# An antibody against a tryptophan-bearing surface of a bacterial amidase

A tryptophan in a loop is the landmark of this site on the N-acetylmuramoyl-L-alanine amidase of a Clostridiales bacterium. Nearby runs a helix rich in acidic residues, and the starting antibody Fv reaches across both.

Target sequence: MVKVFLNPSNQDYNDYVGGGNEEEYMNLIVDAMIPYLRASGIQFERSSPWESLTEVIERTNEEPFDYVLSLQSASAPPDLAEMLRGPEVYFYAFSHRGRAAAQLVESNLKAIYPQPNLVSSIPNKTSRILRDAPRPSVLVNVGYHDNATDAQWIRENIDTIARQLVLSISEYLGTPFVDIGETDLFGRRSLNKMGVL

Starting Fv: VH: QVQLQESGPGLVKPSETLSLTCTVSGYSIRLASSLNWIRQPFGKGLEWMGYIYSVELDNFNPSLKNRVTISRDTSKNQFSLKLSSVTAADTAVYYCARIRKRRSKDYWGQGTTVTVSS VL: DIQMTQSPSSLSASVGDRVTITCRASQDISKYLNWYQQKPGKAPKLLIYYTSNLGSGVPSRFSGSGSGTDYTFTISSLQPEDIATYFCQQGYSGSWTFGGGTKLEIK

Backbone model:
């Protein structure tokens, strides 16, 4: 069985335009991913908001994870405030597996982001979770929380983003993706058509 | 601006279920955040009872042996405590709280006293 | 289950004194240690988080230090409004334990 590690941001001081913060929204996305992972037969562990980055990295190396996914949002530098938007998918610059995984995430986020040309995959040399965790490791900036359009898009598309992330993981690992449809606020599946993929 | 307020019966009979509600204003409880119940027996220290947070990341005090249920009602912006099979030892002031380990501020309710007596 | 041993259980000091309270954890808690102030009839108020960071609006006379299992809370110059019970609280591993408390009184 394949097993993945999910590392949502615990940055609870990075506020979103319109309310909420980075930790809150990244953990909501992971919550929404879990029904898709279970339906698709993918085992997982997730980081706790009480863990440091060092502790998370140690956990990712304590057993063989097949995929490490980190979620965050970002803000632009002050001189570019509100000028930056769009998902960014980071991978370790020297990781062939990371690049391949990131390109799948990029492709699947392009399918749901209103301006697909603003979604990108980006090599990175300095992020500890990309460098020091098992391969592949992917760090997704879901959007810019200081940009009103991105903040609202993230808030409105929790389930849709979660679906695309699990689809991307399934595609990378070569496992079947089971689309369960949207879940409500209480984690129950909606009455949408259930599909077999 | 965030405020929490406990409500519920002040008197509960032994063996019954203690039930309290925390009403939250200024913050949406549909967001993933640690929502806690803490109690303080008269003249004693604080005892954490549990929190709800996220799927598979809820946690509860082992000494309460699954007697604790915490749930939320996002339509009313409330979260609730149920403590089953109460005894006189469960007499305490009960607080609801939004607590996080790296925030510079917690939010606590004012506390509500619950007495377990025949 | 992490046990927190707080000392002293009560303390009497004069205005202007330096006050020190200690807390010992039963295992290494990696600086995930908070300090709370509770005045009679009131909910606890966060003073110090993650060993040494001041909570919102907390005066600079309050400080914390420590690592591993041993932690210290200090009031550099005691003020009359500091009469309260003080609690340490570990936040390691997402299971929380409070110390037994220190009741602070003014002579």
């Amino acid at each position: 069985m394949v097993k993945v590690f999910l590392n949502p941001s615990n940055q609870d001081y990075n506020d979103y335009v319109g309310g909420g913060n980075e930790e809150e929204y990244m953990n909501l996305i992971v919550d929404a991913m879990i029904p898709y992972l279970r339906a698709s037969g993918i085992q997982f562990e997730r980081s706790s908001p009480w863990e440091s980055l060092t502790e998370v990295i140690e956990r990712t190396n304590e057993e063989p994870f097949d995929y490490v996914l980190s979620l965050q949002s970002a803000s632009a530098p002050p001189d570019l405030a509100e000028m930056l938007r769009g998902p960014e998918v980071y991978f370790y610059a020297f990781s062939h597996r990371g690049r391949a995984a990131a390109q799948l995430v990029e492709s699947n986020l392009k399918a749901i982001y209103p301006q697909p040309n603003l979604v990108s995959s980006i090599p990175n040399k300095t992020s500890r979770i990309l460098r020091d965790a098992p391969r592949p490791s992917v760090l997704v900036n879901v959007g810019y929380h200081d940009n009103a359009t991105d903040a609202q898009w993230i808030r409105e598309n929790i389930d849709t983003i979660a679906r695309q992330l699990v689809l991307s993981i399934s595609e990378y690992l070569g496992t079947p993706f089971v689309d369960i449809g949207e879940t409500d606020l209480f984690g129950r599946r909606s009455l949408n058509k259930m599909g077999v993929l | 601006q965030v405020q929490l307020q406990e409500s519920g019966p002040g008197l509960v009979k032994p063996s019954e279920t203690l039930s309290l509600t925390c009403t939250v204003s200024g913050y949406s409880i549909r967001l993933a955040s640690s929502l806690n119940w803490i109690r303080q027996p008269f003249g004693k220290g604080l005892e954490w009872m549990g929190y709800i947070y996220s799927v598979e990341l809820d946690n509860f005090n082992p000494s309460l042996k699954n007697r604790v249920t915490i749930s939320r009602d996002t339509s009313k912006n409330q979260f609730s405590l149920k403590l089953s099979s109460v005894t006189a030892a469960d007499t305490a002031v009960y607080y609801c709280a939004r607590i996080r380990k790296r925030r510079s501020k917690d939010y606590w309710g004012q506390g509500t006293t619950v007495t377990v007596s025949s | 289950d992490i046990q927190m041993t707080q000392s002293p259980s009560s303390l009497s000091a004069s205005v202007g004194d330096r006050v020190t309270i200690t807390c010992r954890a039963s295992q290494d808690i990696s600086k995930y240690l908070n300090w709370y102030q509770q005045k009679p009839g009131k909910a606890p108020k966060l003073l110090i988080y993650y060993t040494s960071n001041l909570g919102s609006g907390v005066p600079s006379r309050f400080s914390g230090s420590g690592s591993g299992t041993d932690y210290t809370f200090t009031i550099s110059s005691l003020q009359p409004e500091d009469i309260a019970t003080y609690f340490c609280q570990q936040g390691y591993s997402g299971s929380w334990t409070f110390g037994g408390g220190t009741k602070l009184e003014i002579k």

All structures here are computed, and computation rather than measurement decides whether a swap strengthens binding, weakens it or leaves it alone. Numbering runs sequentially along each chain, not by an antibody scheme. Antibody residues are marked VH or VL, and unmarked residues are the target's.

In the starting model, VH Y51, VH Y53, VH K101 and VL W96 gather around that tryptophan, W50. CDR-H1 meets the helix around E24, while CDR-H2 extends along it to R38 and over the strand carrying F44 and R46. Each mutant is made from, and compared with, the current lead, which is initially this Fv.

## CDR-H1 and CDR-H2, between the helix and W50

The first mutant makes three VH swaps, R to F at position 30, Y to S at position 53 and S to W at position 54, and is predicted to bind more weakly. In the lead, VH Y53 hydrogen-bonds to E23 and N27 and lies against N27, P49 and W50, while the other two residues only graze the target. Serine probably cannot span that distance, but the mutant has no reliable pose and the swaps cannot be separated.

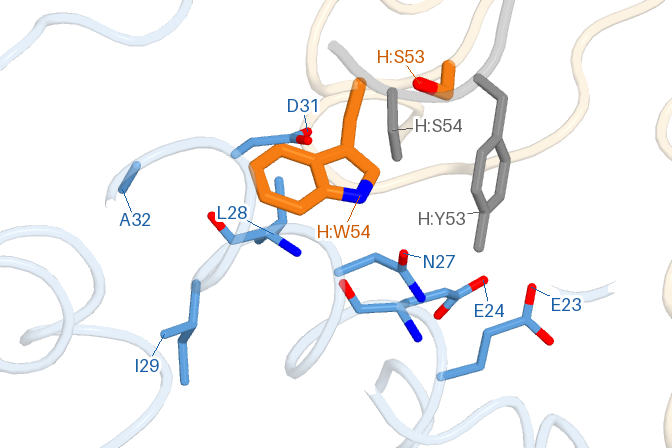
VH S to W at position 54 and Y to S at position 53, laid onto the earlier pose, with old side chains gray, new ones orange and target residues, including E23, N27 and D31, blue. The close-ups each come from a single predicted structure, whose polar contacts are dashed; the text follows the consensus of the predictions, so the two can differ.

Pairing L to I at position 31 with Y to F at position 51, both in VH, is expected to hurt. VH L31 rests on E24 and Y25 of the helix, and VH Y51 on W50. The swaps merely move a branch point and remove a hydroxyl, yet the complex no longer models with confidence, so the contacts cannot say which matters.

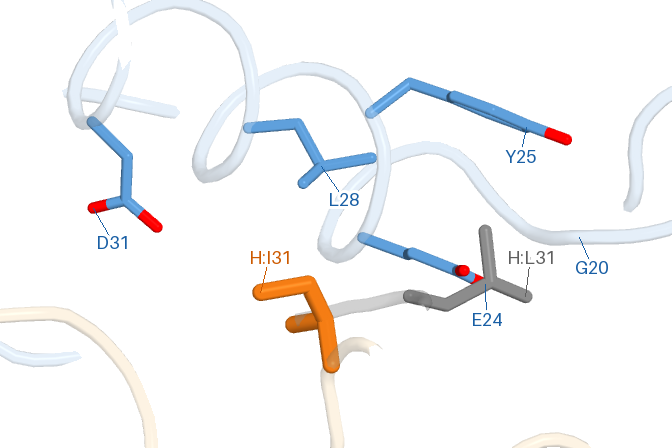
VH L to I at position 31, beside target E24, Y25 and L28.

With Y to L at VH position 51 and S to E at VL position 30, predicted binding is weaker. VL S30, in CDR-L1, has no steady partner, so suspicion falls on the loss of an aromatic ring against W50. With no trustworthy pose, that remains an inference.

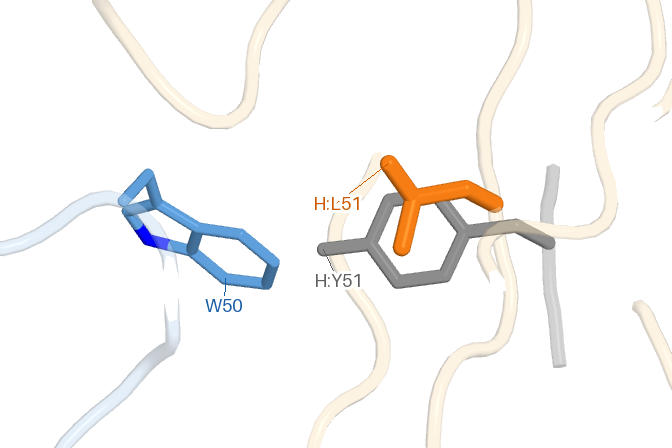
VH Y to L at position 51, beside target W50.

Swapping Y to T at VH position 27, Y to L at VH position 53 and Y to W at VL position 32 is predicted to be damaging. The VH swaps remove tyrosines that hydrogen-bond to the helix, VH Y27 at E24 and VH Y53 at E23 and N27, whereas VL Y32 only brushes W50 and S52. The mutant's placement is uncertain, but threonine is much shorter than tyrosine and a leucine side chain cannot hydrogen-bond.

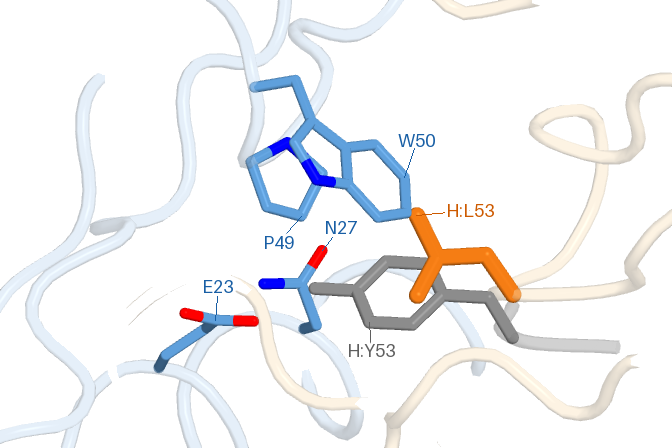
VH Y to L at position 53, among target E23, N27, P49 and W50.

A mutant carrying A to S at VH position 32, Y to S at VH position 53 and W to F at VL position 96 is predicted to bind more weakly. VH A32 ordinarily tucks against E24 and N27, and both aromatics touch W50. Shrinking two of the tryptophan's neighbours may leave it poorly covered, though there is no dependable model to check.

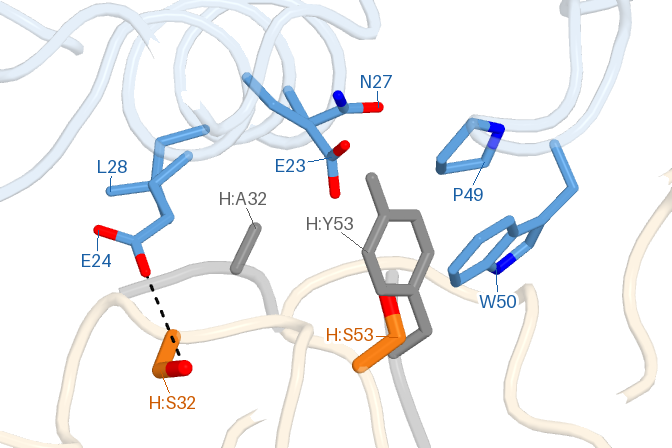
VH Y to S at position 53 and A to S at position 32, with target E23, E24, N27 and W50.

The combination of R to L at VH position 30, Y to S at VH position 53 and Y to F at VL position 32 is expected to hurt. Of the original residues only VH Y53 is well engaged, and again no convincing pose emerges. Every mutant lacking this tyrosine fares worse, which suggests that its bridge from helix to loop matters, although it is never changed alone.

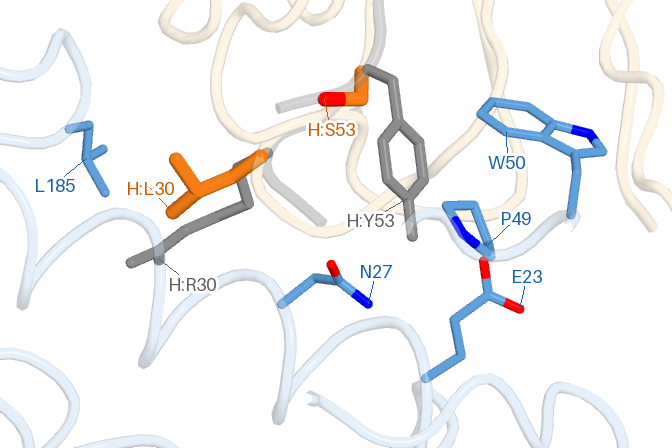
VH Y to S at position 53 and R to L at position 30, laid onto the earlier pose near target E23, N27, P49 and W50.

On its own, S to Y at VH position 54 is predicted to bind far more tightly, and this mutant becomes the current lead. The serine, in CDR-H2, hardly reaches N27, D31 and R46. Tyrosine packs against N27, D31 and P49 and hydrogen-bonds to E23, apparently filling spare room between helix and loop. Its neighbours adjust: VH Y53 gives up N27, and VH Y51 gains a hydrogen bond to W50.

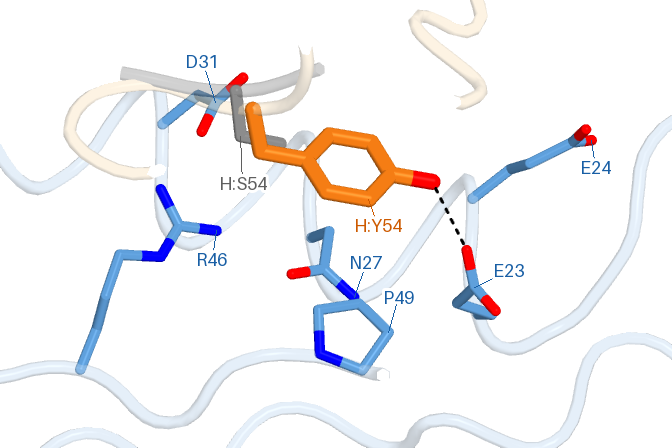
VH S to Y at position 54, among target E23, N27, D31 and P49.

## The light-chain edge and the tip of CDR-H2

In CDR-L3, Y to F at VL position 92 is predicted to be tolerated, with binding about unchanged, and is not carried forward. The tyrosine only skims W50 and E55, and phenylalanine makes no lasting contact. VH R100 also stops packing against D12, at no evident cost. In this lead the hydroxyl seems to contribute little.

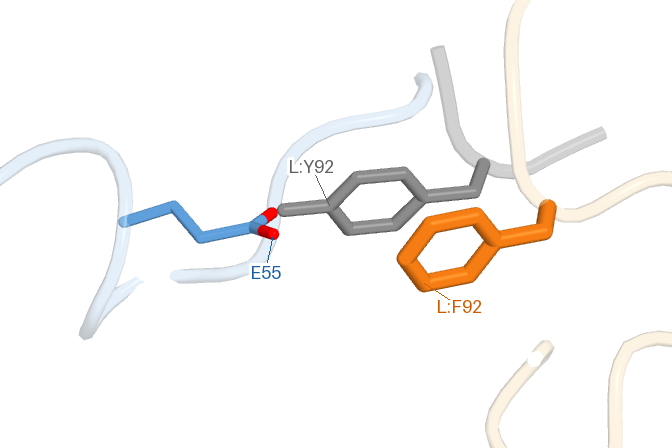
VL Y to F at position 92, near target E55.

Two VH swaps, Y to S at position 54 and D to S at position 58, are predicted to be severely damaging. VH D58 has no regular contact with the target, whereas the reversion removes the ring lying on N27, D31 and P49 and its bond to E23. That is the likelier cause, though the mutant cannot be placed reliably.

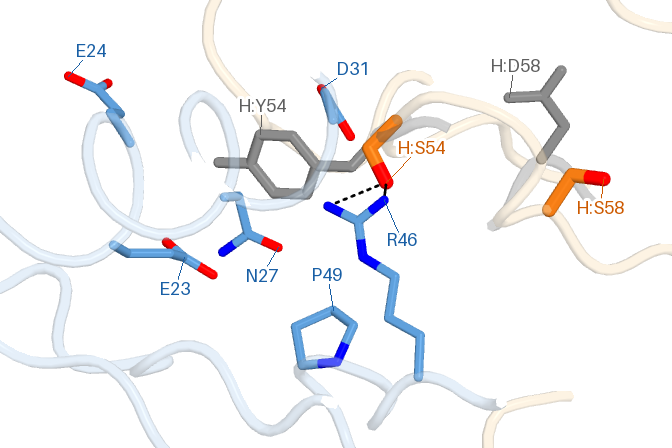
VH Y to S at position 54 and D to S at position 58, with target E23, N27, D31 and P49.

Changing R to S at VH position 103 and Y to F at VL position 32 is expected to hurt. Either residue at VH position 103 only grazes D12, and VL F32 loses the tyrosine's faint touches on W50, S52 and E55. Salt bridges even appear elsewhere, from VH R100 to E24 and VH K105 to D15, so the contacts do not readily explain the result.

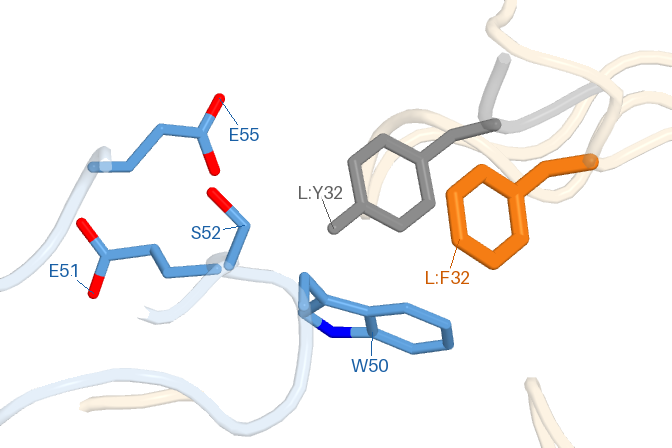
VL Y to F at position 32, near target W50, S52 and E55.

Much weaker binding is predicted for Y to I at VH position 54 together with S to K at VL position 30. The VL serine has no stable contact to lose. Isoleucine offers neither the flat ring nor the hydroxyl that reaches E23, so hydrophobicity alone is probably insufficient here, although the pose is too uncertain to inspect.

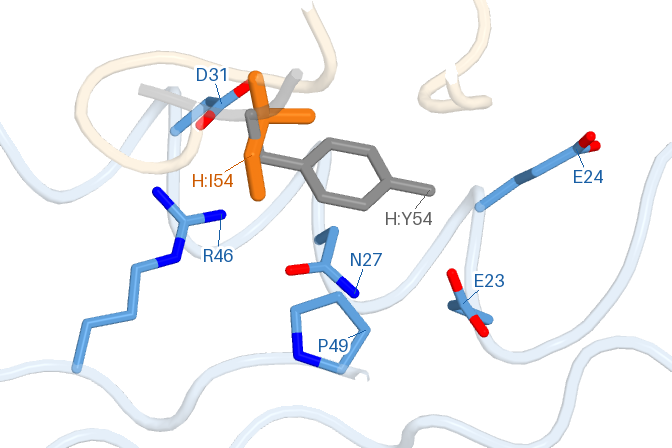
VH Y to I at position 54, among target E23, N27, D31 and P49.

## CDR-L3 and CDR-H3 around W50

In VL, G to H at position 91 plus W to F at position 96 is predicted to be advantageous, and both swaps pass into the current lead. Histidine packs against W50, which glycine scarcely touches, and phenylalanine maintains the old tryptophan's contact with it. Perhaps the smaller ring makes room for the new one, but neither swap is tested alone in this lead. Elsewhere, VL S93 gains a hydrogen bond to E55, VH R103 replaces VH R100 in packing against D12, and VH K101 loses its bond to the W50 backbone.

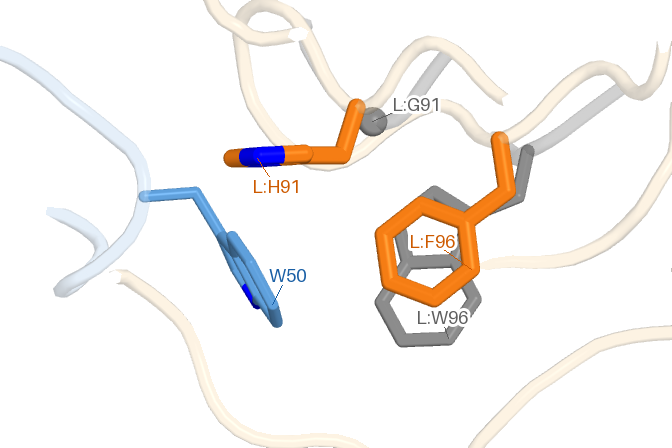
VL G to H at position 91 and W to F at position 96, around target W50.

The next mutant combines S to D at VH position 28, K to R at VH position 101 and S to K at VL position 93. It is predicted to bind more tightly and takes over as the current lead. In CDR-H3, VH R101 gives up the lysine's salt bridges to D12 and E23 and its packing on N10 and P49. It retains the W50 contact and the bond to the N10 backbone, and adds hydrogen bonds to the N10 side chain and P49 backbone, as suits a guanidinium group with several donors. VL K93 lies against E55 in place of the serine's hydrogen bond, bringing a complementary charge, and VH Y51 gains packing on W50. VH position 28 makes no steady contact either way, but the credit cannot be divided among the swaps.

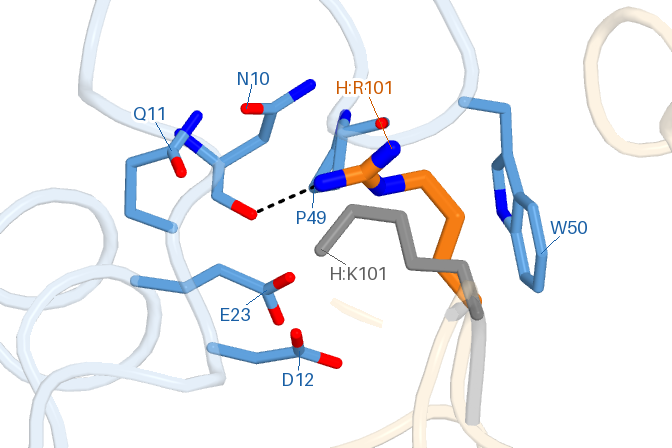
VH K to R at position 101, with target N10, D12, E23, P49 and W50.

Together, S to T at VH position 34, K to E at VL position 93 and G to A at VL position 94 are expected to hurt badly. VL E93 leaves E55, plausibly through repulsion between carboxylates. VL A94 gains packing on W50, while VH position 34 remains at the tryptophan's fringe. More distant contacts also go: VH Y27 and VH R98 lose their bonds to E24, and VH R103 its packing on D12.

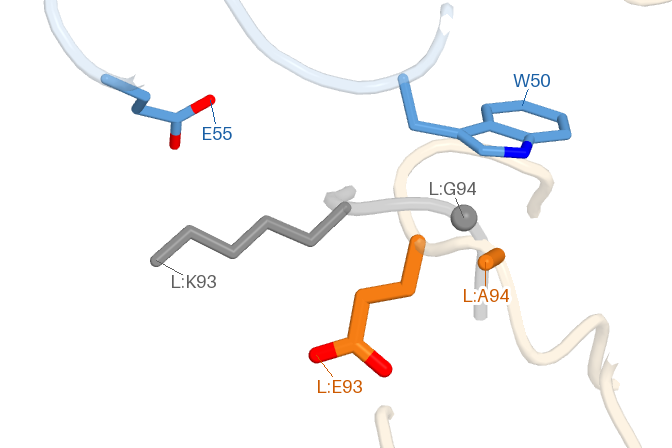
VL K to E at position 93 and G to A at position 94, near target W50 and E55.

## CDR-H2 beside R46 and the helix

A mutant with R to N at VH position 30, L to V at VH position 57 and Y to F at VL position 49 is predicted to bind more weakly. Valine keeps the leucine's contacts with R46 and S48 and adds P49. VH position 30 stays marginal, and VL position 49, in the framework, has no steady contact before or after. Nothing here clearly accounts for the loss.

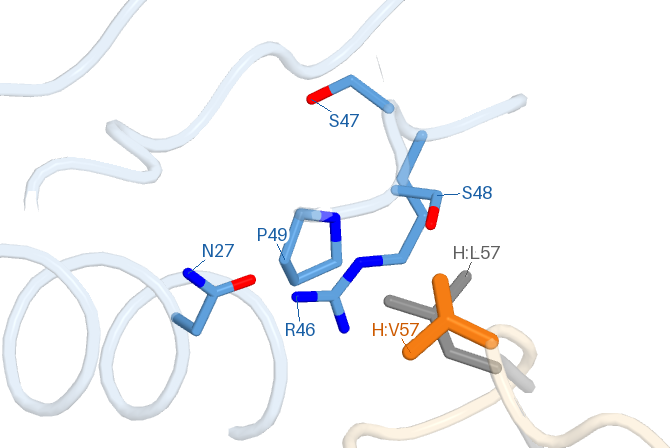
VH L to V at position 57, against target R46, S48 and P49.

The single swap Y to N at VH position 54 is predicted to be highly damaging. Asparagine still touches N27, and it packs against and hydrogen-bonds to D31, but the tyrosine's hold on E23 and P49 is gone. VH R101 picks up both residues without rescuing the mutant. The position seems to need the tyrosine's length and ring, for which a nearer hydrogen bond is a poor substitute.

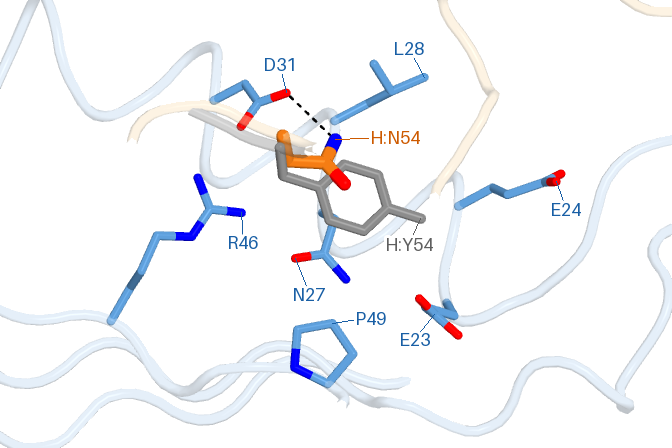
VH Y to N at position 54, among target E23, N27, D31 and P49.

With L to Y at VH position 57 and Y to N at VL position 92, the Fv is predicted to bind far more weakly. VH Y57 adds hydrogen bonds to the backbone of R46 and S47, and VH R101 gains salt bridges to D12 and E23. However, VL Y92 hydrogen-bonds to E55 in this lead, and asparagine finds no steady partner. W50 also loses its hydrogen bond with VH Y51 and its packing with VL H91. Those losses may outweigh the gains, though either swap could be responsible.

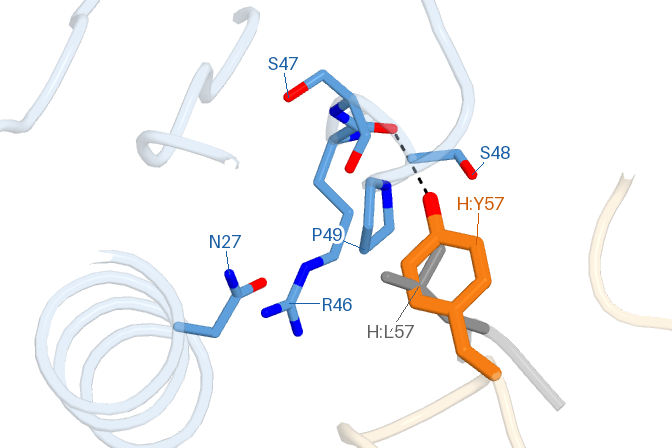
VH L to Y at position 57, against target R46, S47 and S48.

## The interface as a whole

The best design is the lead that acquired VH R101, and it is predicted to bind far more tightly than the starting Fv, with a confidently modelled interface. It differs from the start by VH D28, VH Y54, VH R101, VL H91, VL K93 and VL F96.

Final Fv: VH: QVQLQESGPGLVKPSETLSLTCTVSGYDIRLASSLNWIRQPFGKGLEWMGYIYYVELDNFNPSLKNRVTISRDTSKNQFSLKLSSVTAADTAVYYCARIRRRRSKDYWGQGTTVTVSS VL: DIQMTQSPSSLSASVGDRVTITCRASQDISKYLNWYQQKPGKAPKLLIYYTSNLGSGVPSRFSGSGSGTDYTFTISSLQPEDIATYFCQQHYKGSFTFGGGTKLEIK

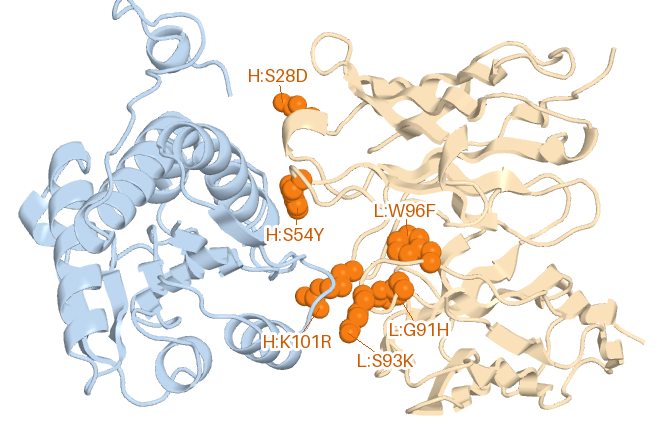
The whole final complex, with the target pale blue, the antibody pale orange and side chains that differ from the start as orange spheres.

The predictions most clearly favor tyrosine at VH position 54, its ring against N27 and P49 and its hydroxyl at E23. They also favor enclosing W50 with the rings of VH Y51, VH Y53, VL H91 and VL F96, alongside VH R101, which donates hydrogen bonds to nearby backbone. The evidence for these comes from combined swaps.

The target's acidic residues are best met in the models by donors and positive charges: VH Y27 and VH R98 at E24, VH R103 at D12, and VL Y92 and VL K93 at E55. VH L31 and VH L57 supply aliphatic packing. VH V55 on D31 and I34, and VH E56 paired with R38, complete the interface but are never varied.

The predictions argue against short or aliphatic residues at VH position 54 and, less directly, against stripping rings from around W50 or placing a carboxylate beside E55. They also give little reason to chase extra salt bridges for their own sake, since several mutants gain them and are still expected to bind more weakly.